# Antibody Fv variants against a Leptospira thioredoxin domain-containing protein

Target, a thioredoxin domain-containing protein from Leptospira: MKQYTIRTLISIFIFALLQCGSGIELTELPIGGNIEAIDKTGTKVNLQSFPEPVLLVFFGYTYCPDFCPNTFAKIKAATEGLSSLEKNHFRVIFVSIDPERDSTETVNKYVQFYIPNASGFSFDLATTNQIVKQYAAYVEKTKDGLSFDHSTYVYVLDSKRKTRKLIKSTDPKEVITKTIQALSGNSVQSK

Starting Fv, numbered sequentially along each chain: VH: QVQLVQSGAEVKKPGASVKVSCKASGYHFRAFAINWMRQAPGQGLEWMGWINPVQGHTTYADKFQGRVTFTLDTSISTAYMELSRLRSDDTAVYYCARLVFLGPDLDGETIWGQGTLVTVSS VL: DVVMTQSPLSLPVTLGQPASISCRSSQSLENVDGFNLLHWYLQKPGQSPQLLIYEASNRASGVPDRFSGSGSGTDFTLKISRVEAEDVGVYYCMQSSQARNTFGQGTKLEIK

Predicted structure:
Amino acid sequence: MKQYTIRTLISIFIFALLQCGSGIELTELPIGGNIEAIDKTGTKVNLQSFPEPVLLVFFGYTYCPDFCPNTFAKIKAATEGLSSLEKNHFRVIFVSIDPERDSTETVNKYVQFYIPNASGFSFDLATTNQIVKQYAAYVEKTKDGLSFDHSTYVYVLDSKRKTRKLIKSTDPKEVITKTIQALSGNSVQSK
Amino acid sequence: QVQLVQSGAEVKKPGASVKVSCKASGYHFRAFAINWMRQAPGQGLEWMGWINPVQGHTTYADKFQGRVTFTLDTSISTAYMELSRLRSDDTAVYYCARLVFLGPDLDGETIWGQGTLVTVSS
Amino acid sequence: DVVMTQSPLSLPVTLGQPASISCRSSQSLENVDGFNLLHWYLQKPGQSPQLLIYEASNRASGVPDRFSGSGSGTDFTLKISRVEAEDVGVYYCMQSSQARNTFGQGTKLEIK
Repeated sequence: MKQYTIRTLISIFIFALLQCGSGIELTELPIGGNIEAIDKTGTKVNLQSFPEPVLLVFFGYTYCPDFCPNTFAKIKAATEGLSSLEKNHFRVIFVSIDPERDSTETVNKYVQFYIPNASGFSFDLATTNQIVKQYAAYVEKTKDGLSFDHSTYVYVLDSKRKTRKLIKSTDPKEVITKTIQALSGNSVQSK
Repeated sequence: QVQLVQSGAEVKKPGASVKVSCKASGYHFRAFAINWMRQAPGQGLEWMGWINPVQGHTTYADKFQGRVTFTLDTSISTAYMELSRLRSDDTAVYYCARLVFLGPDLDGETIWGQGTLVTVSS
Repeated sequence: DVVMTQSPLSLPVTLGQPASISCRSSQSLENVDGFNLLHWYLQKPGQSPQLLIYEASNRASGVPDRFSGSGSGTDFTLKISRVEAEDVGVYYCMQSSQARNTFGQGTKLEIK
């Protein structure tokens, strides 16, 4: 009786873990969401205008020595096995937190070097601060004034531009892959 | 193999300039920054600065600001460090390095060049 | 610039015995995500430096598990559980929390 109870509990536990562990949590979050603003060139930016069903929003700056390249490396590794058609299901959105040094042109070229299906934006300081607050991101200039201590999350937006996931820098690259697949409408149904 | 191969030893007089080369191979040169360090005889390591090969952005250590220039020739995957108005206390081994902290699960590792001895003497 | 202070500067050790090196920074190296941007390097005699530990506690590829890093904020420690002859060299801590990186003075480990 105890032996069967232990084996039954282990089987139920393993089955329950597989049910919970196979699903990525995709609850709509009350932060982030659509960006609609005028960039530094006067161009209207609206994330809803992008055709991709999944947007990966990431905050950084072109003078970032390690974190930004590391995040791009993780995204590249997570998506390199996707087909050309599957790569059309997501876009990286890079928002500069350093408008004093970053132009939209510079940021766009920067992010597109790492991730071909990416768009980079720089807004004026007031708009930047509003977007950072909207995303509940943390941004603080370091004492030497040359770098920033900032949130390293990747914010995943669905086709309605609702934030469905915060991907931490410590999360394995497979979280990125699975989240893209779940939100693109051609993978495992959300439950 | 990921490698950084530096130019050979140099002997210079005070007031001259030196330009050290650092040729990269075995990886995507423009994907990672190149850092420059130096080490005077019997002394510790000193960070001089870095250059981003995508944008050409540089950050120099305060001590070297105004005397050091980092440049690139991306067509031959080579970084350069030029130090001007040399003094005898610039005698050191100069290193280039790709300083990457990605861990073994992502395709990246820290690599240092072999070092270039620059001797400044009259 | 962030000042990095190592202790001791000279560390004679008997083969097979443990060794411990301290590194202290003039300001916190912890970022908003809780990572400590402190790294350890070993420069063996006649060689270029090599990375041992990154972000305070992560061993670099190929580094034996007798090396471990710990600490947070302003105080960090590198430990070698059993010193081997190949461990001889100068150990440096380095911070990357600021755009301008800085090294500690170095700790020369020798076999006595």

All structures and changes in binding here are predictions, not measurements.

1. Predicted affinity class for light N101R: improved. Light Asn101, in CDR-L3, has no lasting contact with the target. Arg101 lies against target Pro65 and forms a salt bridge with target Asp66, which heavy Val100 now touches too. The gain likely comes from a positive side chain long enough to reach that carboxylate. This design becomes the running best.

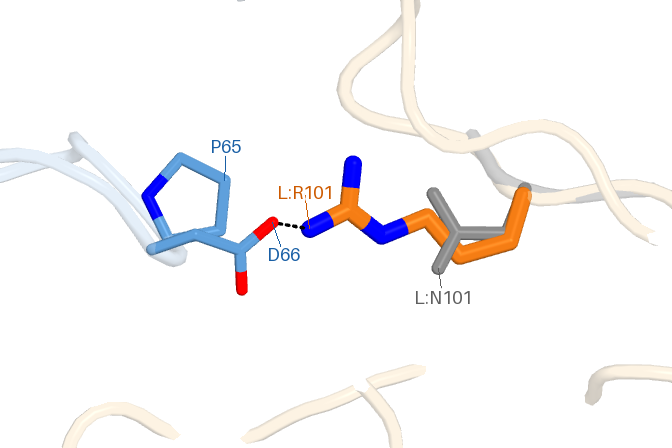
Light N101R, with the old side chain in gray, the new one in orange, and target Pro65 and Asp66 in blue. Here and below, any dashes link polar atoms that lie close in one sampled model; the text follows the consensus of the predictions, so the two can differ.

2. Logged heavy R30V. Computed affinity for the target: about the same. In CDR-H1, both Arg30 and Val30 rest against target Phe113, suggesting that this contact needs some nonpolar surface but no charge. Heavy Val100 loses touch with target Asp66 at no evident cost. The edit is not kept.

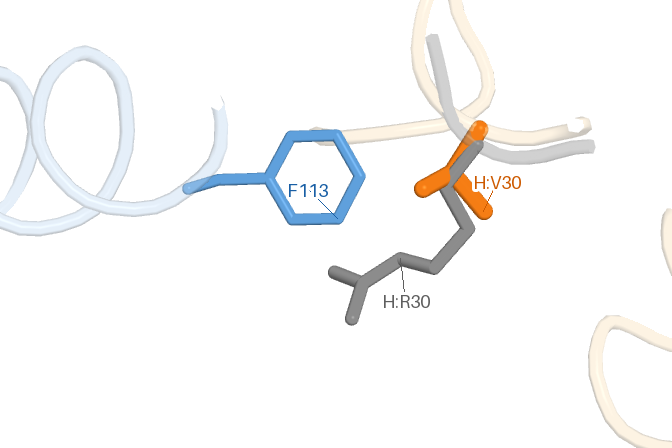
Heavy R30V beside target Phe113.

3. Edit light V32A, predicted affinity flag: flat. Light Val32, in CDR-L1, sits against target Tyr138, Asp149 and His150, and its backbone hydrogen-bonds to Asp149. Alanine retains the Tyr138 contact and the backbone bond, so the rest of the valine's packing seems to add little. The running best is unchanged.

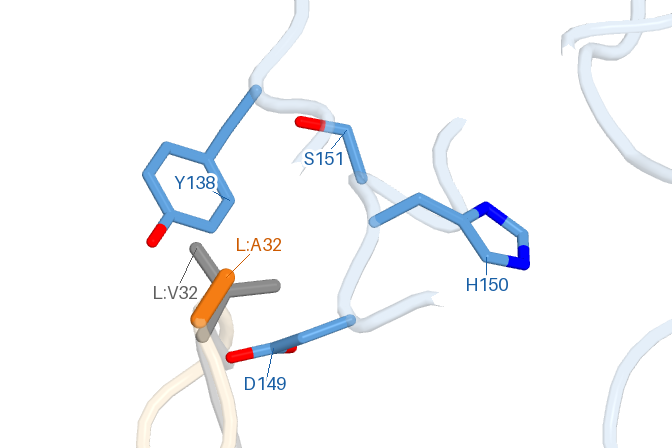
Light V32A with target Tyr138, Asp149, His150 and Ser151.

4. Predicted affinity for the light R101G variant goes down. Glycine gives up the salt bridge to target Asp66 and the contact with target Pro65, and heavy Val100 also leaves Asp66. Heavy Asp105 meets target Pro172 but comes near the like-charged target Glu174. Both glycine and asparagine fall short of arginine here, which points to the salt bridge as the useful feature. Light Arg101 stays.

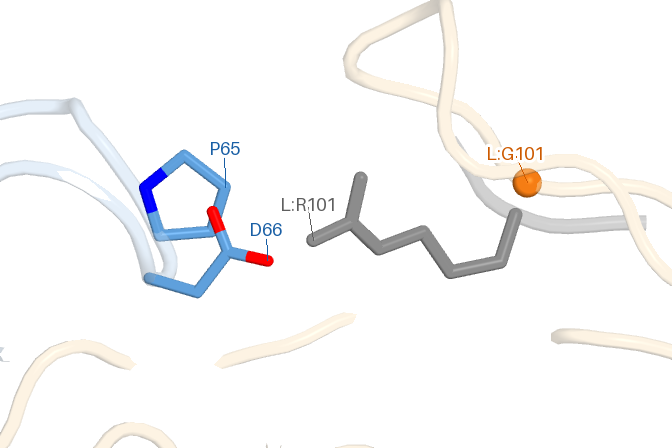
Light R101G with target Pro65 and Asp66.

5. One would expect the light D33S variant to bind about as tightly as the running best. In CDR-L1, Asp33 hydrogen-bonds to target Thr152, whereas Ser33 only grazes target His150, Ser151 and Thr152. Elsewhere, light Gln98 gains a hydrogen bond to the backbone of target Lys143, and heavy Val100 parts from target Asp66. The lost hydrogen bond may be minor, or offset by the new one. The edit is set aside.

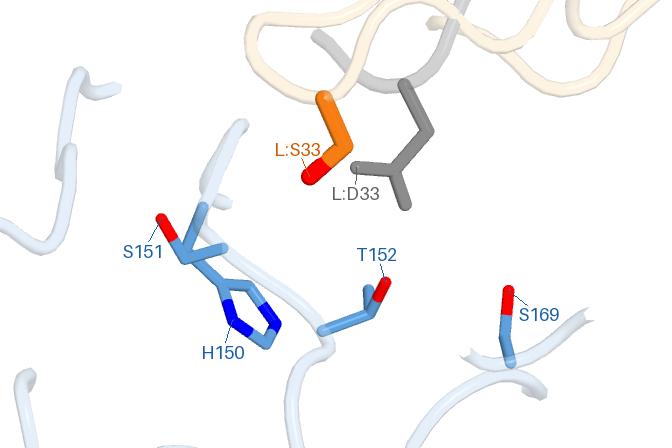
Light D33S near target His150, Ser151, Thr152 and Ser169.

6. With heavy Q55L, the binder is predicted to grip the target far better. Heavy Gln55, in CDR-H2, only brushes target Thr106 and Tyr110. Leu55 settles against target Thr62 and Tyr110, and heavy Asp105 picks up a contact with target Lys74. An aromatic ring and a threonine methyl group plausibly suit leucine better than an amide, which is costly to remove from water. This design becomes the running best.

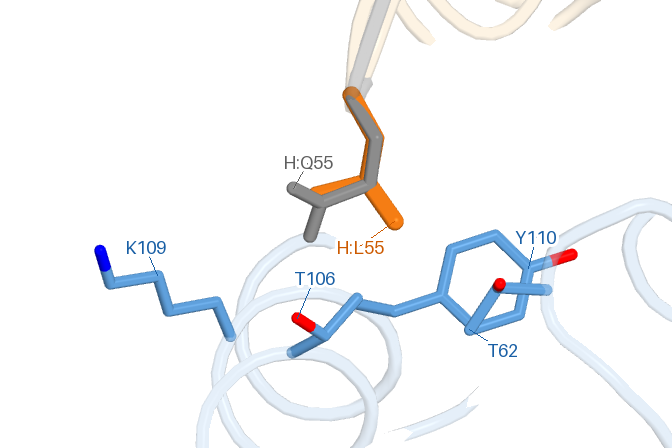
Heavy Q55L among target Thr62, Thr106, Lys109 and Tyr110.

7. Predicted affinity class for heavy L102Y: essentially unaltered. Heavy Leu102, in CDR-H3, touches target Asp66 and Asn70 and makes a backbone hydrogen bond to Asn70. Tyr102 keeps only the packing against Asn70, while heavy Leu106 replaces heavy Asp105 against target Lys74. The larger ring appears to find nothing extra to hold, and the edit is not kept.

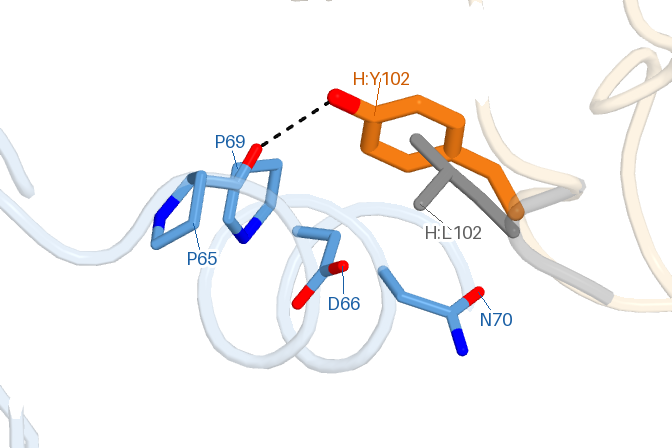
Heavy L102Y with target Pro65, Asp66, Pro69 and Asn70.

8. Logged heavy N52L. Modelled affinity for the target: improved. Heavy Asn52, in CDR-H2, hydrogen-bonds to the backbone of target Thr62. Leu52 trades that bond for packing against target Tyr63 and Pro65. Heavy Phe32 also meets target Pro69, and heavy Leu106 takes over from heavy Asp105 at target Lys74. Covering the tyrosine and proline rings seems to be worth more than the polar bond. The edit joins the running best.

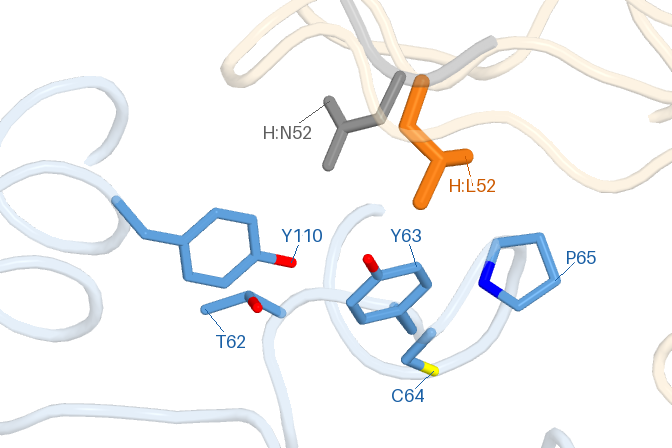
Heavy N52L with target Thr62, Tyr63, Cys64, Pro65 and Tyr110.

9. Edits heavy V54Y+L102R+L106Y, predicted affinity flag: down. In CDR-H2, Val54 fits against target Tyr110, Phe113 and Tyr114, but Tyr54 loses Tyr114. In CDR-H3, Arg102 only skims target Asn70 and Thr170, where leucine packs against Asn70. Heavy Tyr106 loses the leucine's contact with target Lys74. Compact aliphatic side chains may fit these sites better, though no single edit can be blamed. The running best stands.

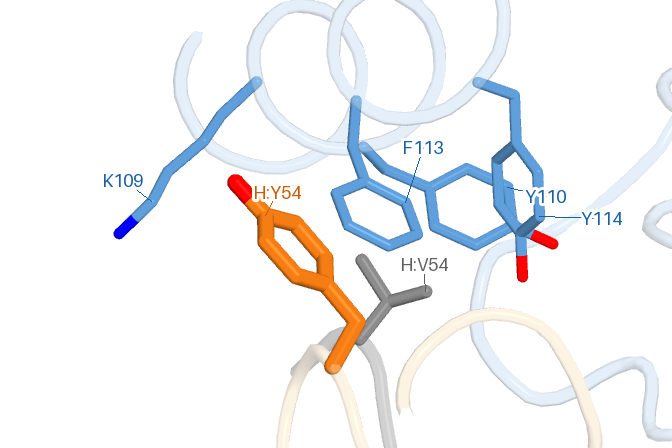
Heavy V54Y with target Lys109, Tyr110, Phe113 and Tyr114.

10. Predicted affinity for the light N31Y+D33W+R101N variant falls sharply. In CDR-L1, Asn31 hardly reaches the target, while Tyr31 lies against target Phe67, Asp149 and Thr152 and hydrogen-bonds to the His150 backbone. Light Trp33 touches target Tyr153 but gives up hydrogen bonding to Thr152, and light Val32 loses its backbone bond to target Asp149. Light Asn101 forfeits the salt bridge to target Asp66. Design 1 suggests that this reversal explains part of the drop, and disturbed CDR-L1 bonding may add to it. None of these edits is kept.

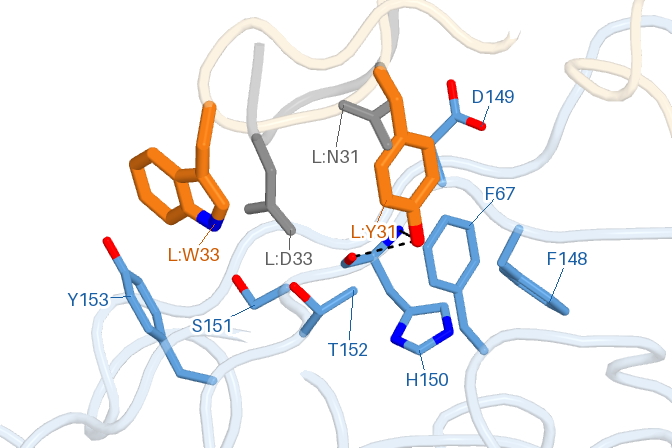
Light N31Y+D33W with target Phe67, Asp149, His150, Thr152 and Tyr153.

11. One would expect the heavy L52Q + light E30Y+D33W variant to bind far more weakly than the running best. Heavy Gln52 loses the packing on target Tyr63 and Pro65, leaving only glancing contacts. In CDR-L1, Glu30 just reaches target Asp149, and Tyr30 has no stable partner. Light Trp33 exchanges its bonding to target Thr152 for packing on Ala137, Tyr138, His150, Ser151 and Tyr153, with hydrogen bonds to the Tyr138 and His150 backbones. Light Asn31 gains contact with target Asp149, but light Val32 loses its hold on Asp149 and His150. The tryptophan's new contacts evidently do not rescue the combination, although its own effect is not isolated. The design is dropped.

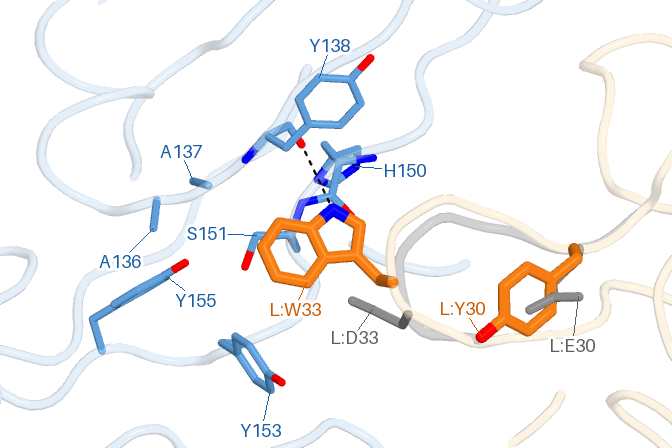
Light E30Y+D33W with target Ala137, Tyr138, His150, Ser151 and Tyr153.

12. With heavy D105E+G108I + light S97F, the binder is predicted to grip the target better. In CDR-H3, Asp105 scarcely meets target Lys173. The longer Glu105 forms a salt bridge with target Lys74, lies along Lys173 and hydrogen-bonds to its backbone, despite the like-charged target Glu174 nearby. Heavy Ile108 grazes target Ala73, where glycine has no steady contact. In CDR-L3, Ser97 only brushes target Thr142 and Ser147, while Phe97 presses on Thr142 and Asp149. Light Gln98 loses its bond to the target Lys143 backbone. Longer reach and added packing could both contribute, and the edits enter the running best together.

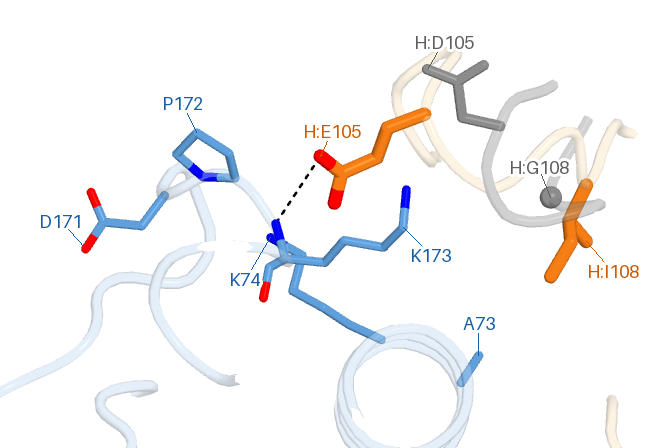
Heavy D105E+G108I with target Ala73, Lys74, Asp171, Pro172 and Lys173.

13. Predicted affinity class for light F97Y: about unchanged. Tyrosine preserves the ring's contacts with target Thr142 and Asp149 and adds a hydrogen bond to Asp149. That bond may only repay the cost of taking the polar groups out of water. Light Phe97 stays.

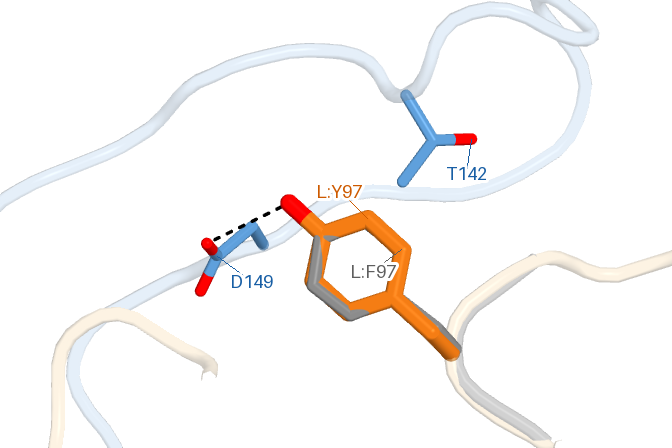
Light F97Y beside target Thr142 and Asp149.

14. Logged light D33S, now on the updated running best. Computed affinity for the target: maintained. Light Asp33 hydrogen-bonds to the side chain and backbone of target Thr152, and Ser33 keeps the side-chain bond. Light Gln98 loses its bond to the target Asp144 backbone. As in design 5, the negative charge seems dispensable. The edit is not carried forward.

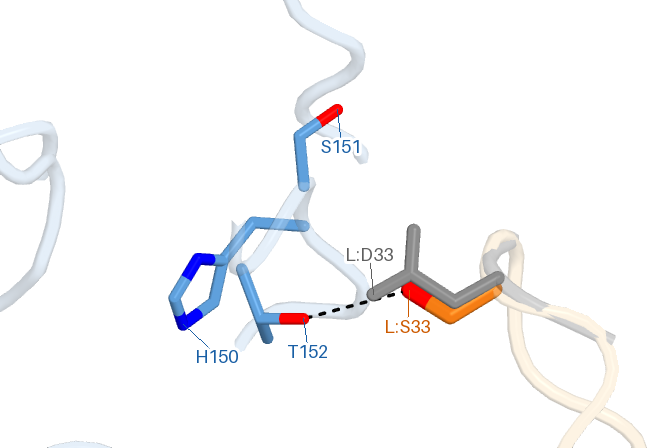
Light D33S beside target His150, Ser151 and Thr152.

The best design overall is design 12, which carries heavy N52L+Q55L+D105E+G108I and light S97F+N101R. It is predicted to bind far better than the start, and its interface is modelled with confidence.

Final sequence: VH: QVQLVQSGAEVKKPGASVKVSCKASGYHFRAFAINWMRQAPGQGLEWMGWILPVLGHTTYADKFQGRVTFTLDTSISTAYMELSRLRSDDTAVYYCARLVFLGPELDIETIWGQGTLVTVSS VL: DVVMTQSPLSLPVTLGQPASISCRSSQSLENVDGFNLLHWYLQKPGQSPQLLIYEASNRASGVPDRFSGSGSGTDFTLKISRVEAEDVGVYYCMQSFQARRTFGQGTKLEIK

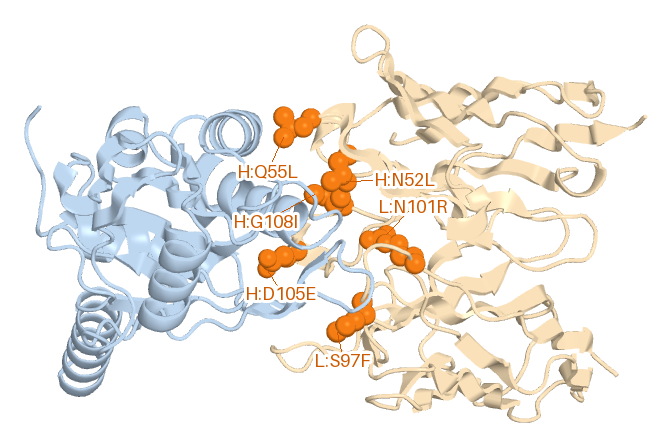
The whole final complex, with the target in pale blue, the binder in pale orange and the side chains that differ from the start as orange spheres.

Against this target, the predictions favor aliphatic side chains in CDR-H2. Heavy Leu55 against target Thr62 and Tyr110 gives the largest single-edit gain, and heavy Leu52 against target Tyr63 and Pro65 adds to it. Between them, heavy Val54 meets target Tyr110, Phe113 and Tyr114. The predictions also favor a long, positive side chain at light 101, where arginine pairs with target Asp66. Heavy Glu105 by target Lys74 and Lys173, heavy Ile108 and light Phe97 are supported as a group, and tyrosine serves about as well at light 97.

There is latitude at heavy 30 (arginine or valine), heavy 102 (leucine or tyrosine), light 32 (valine or alanine) and light 33 (aspartate or serine). The predictions argue against removing light Arg101 or placing polar amides at heavy 52 and 55. Tryptophan at light 33 and the heavy V54Y+L102R+L106Y set also look best avoided, though that evidence comes only from combined edits.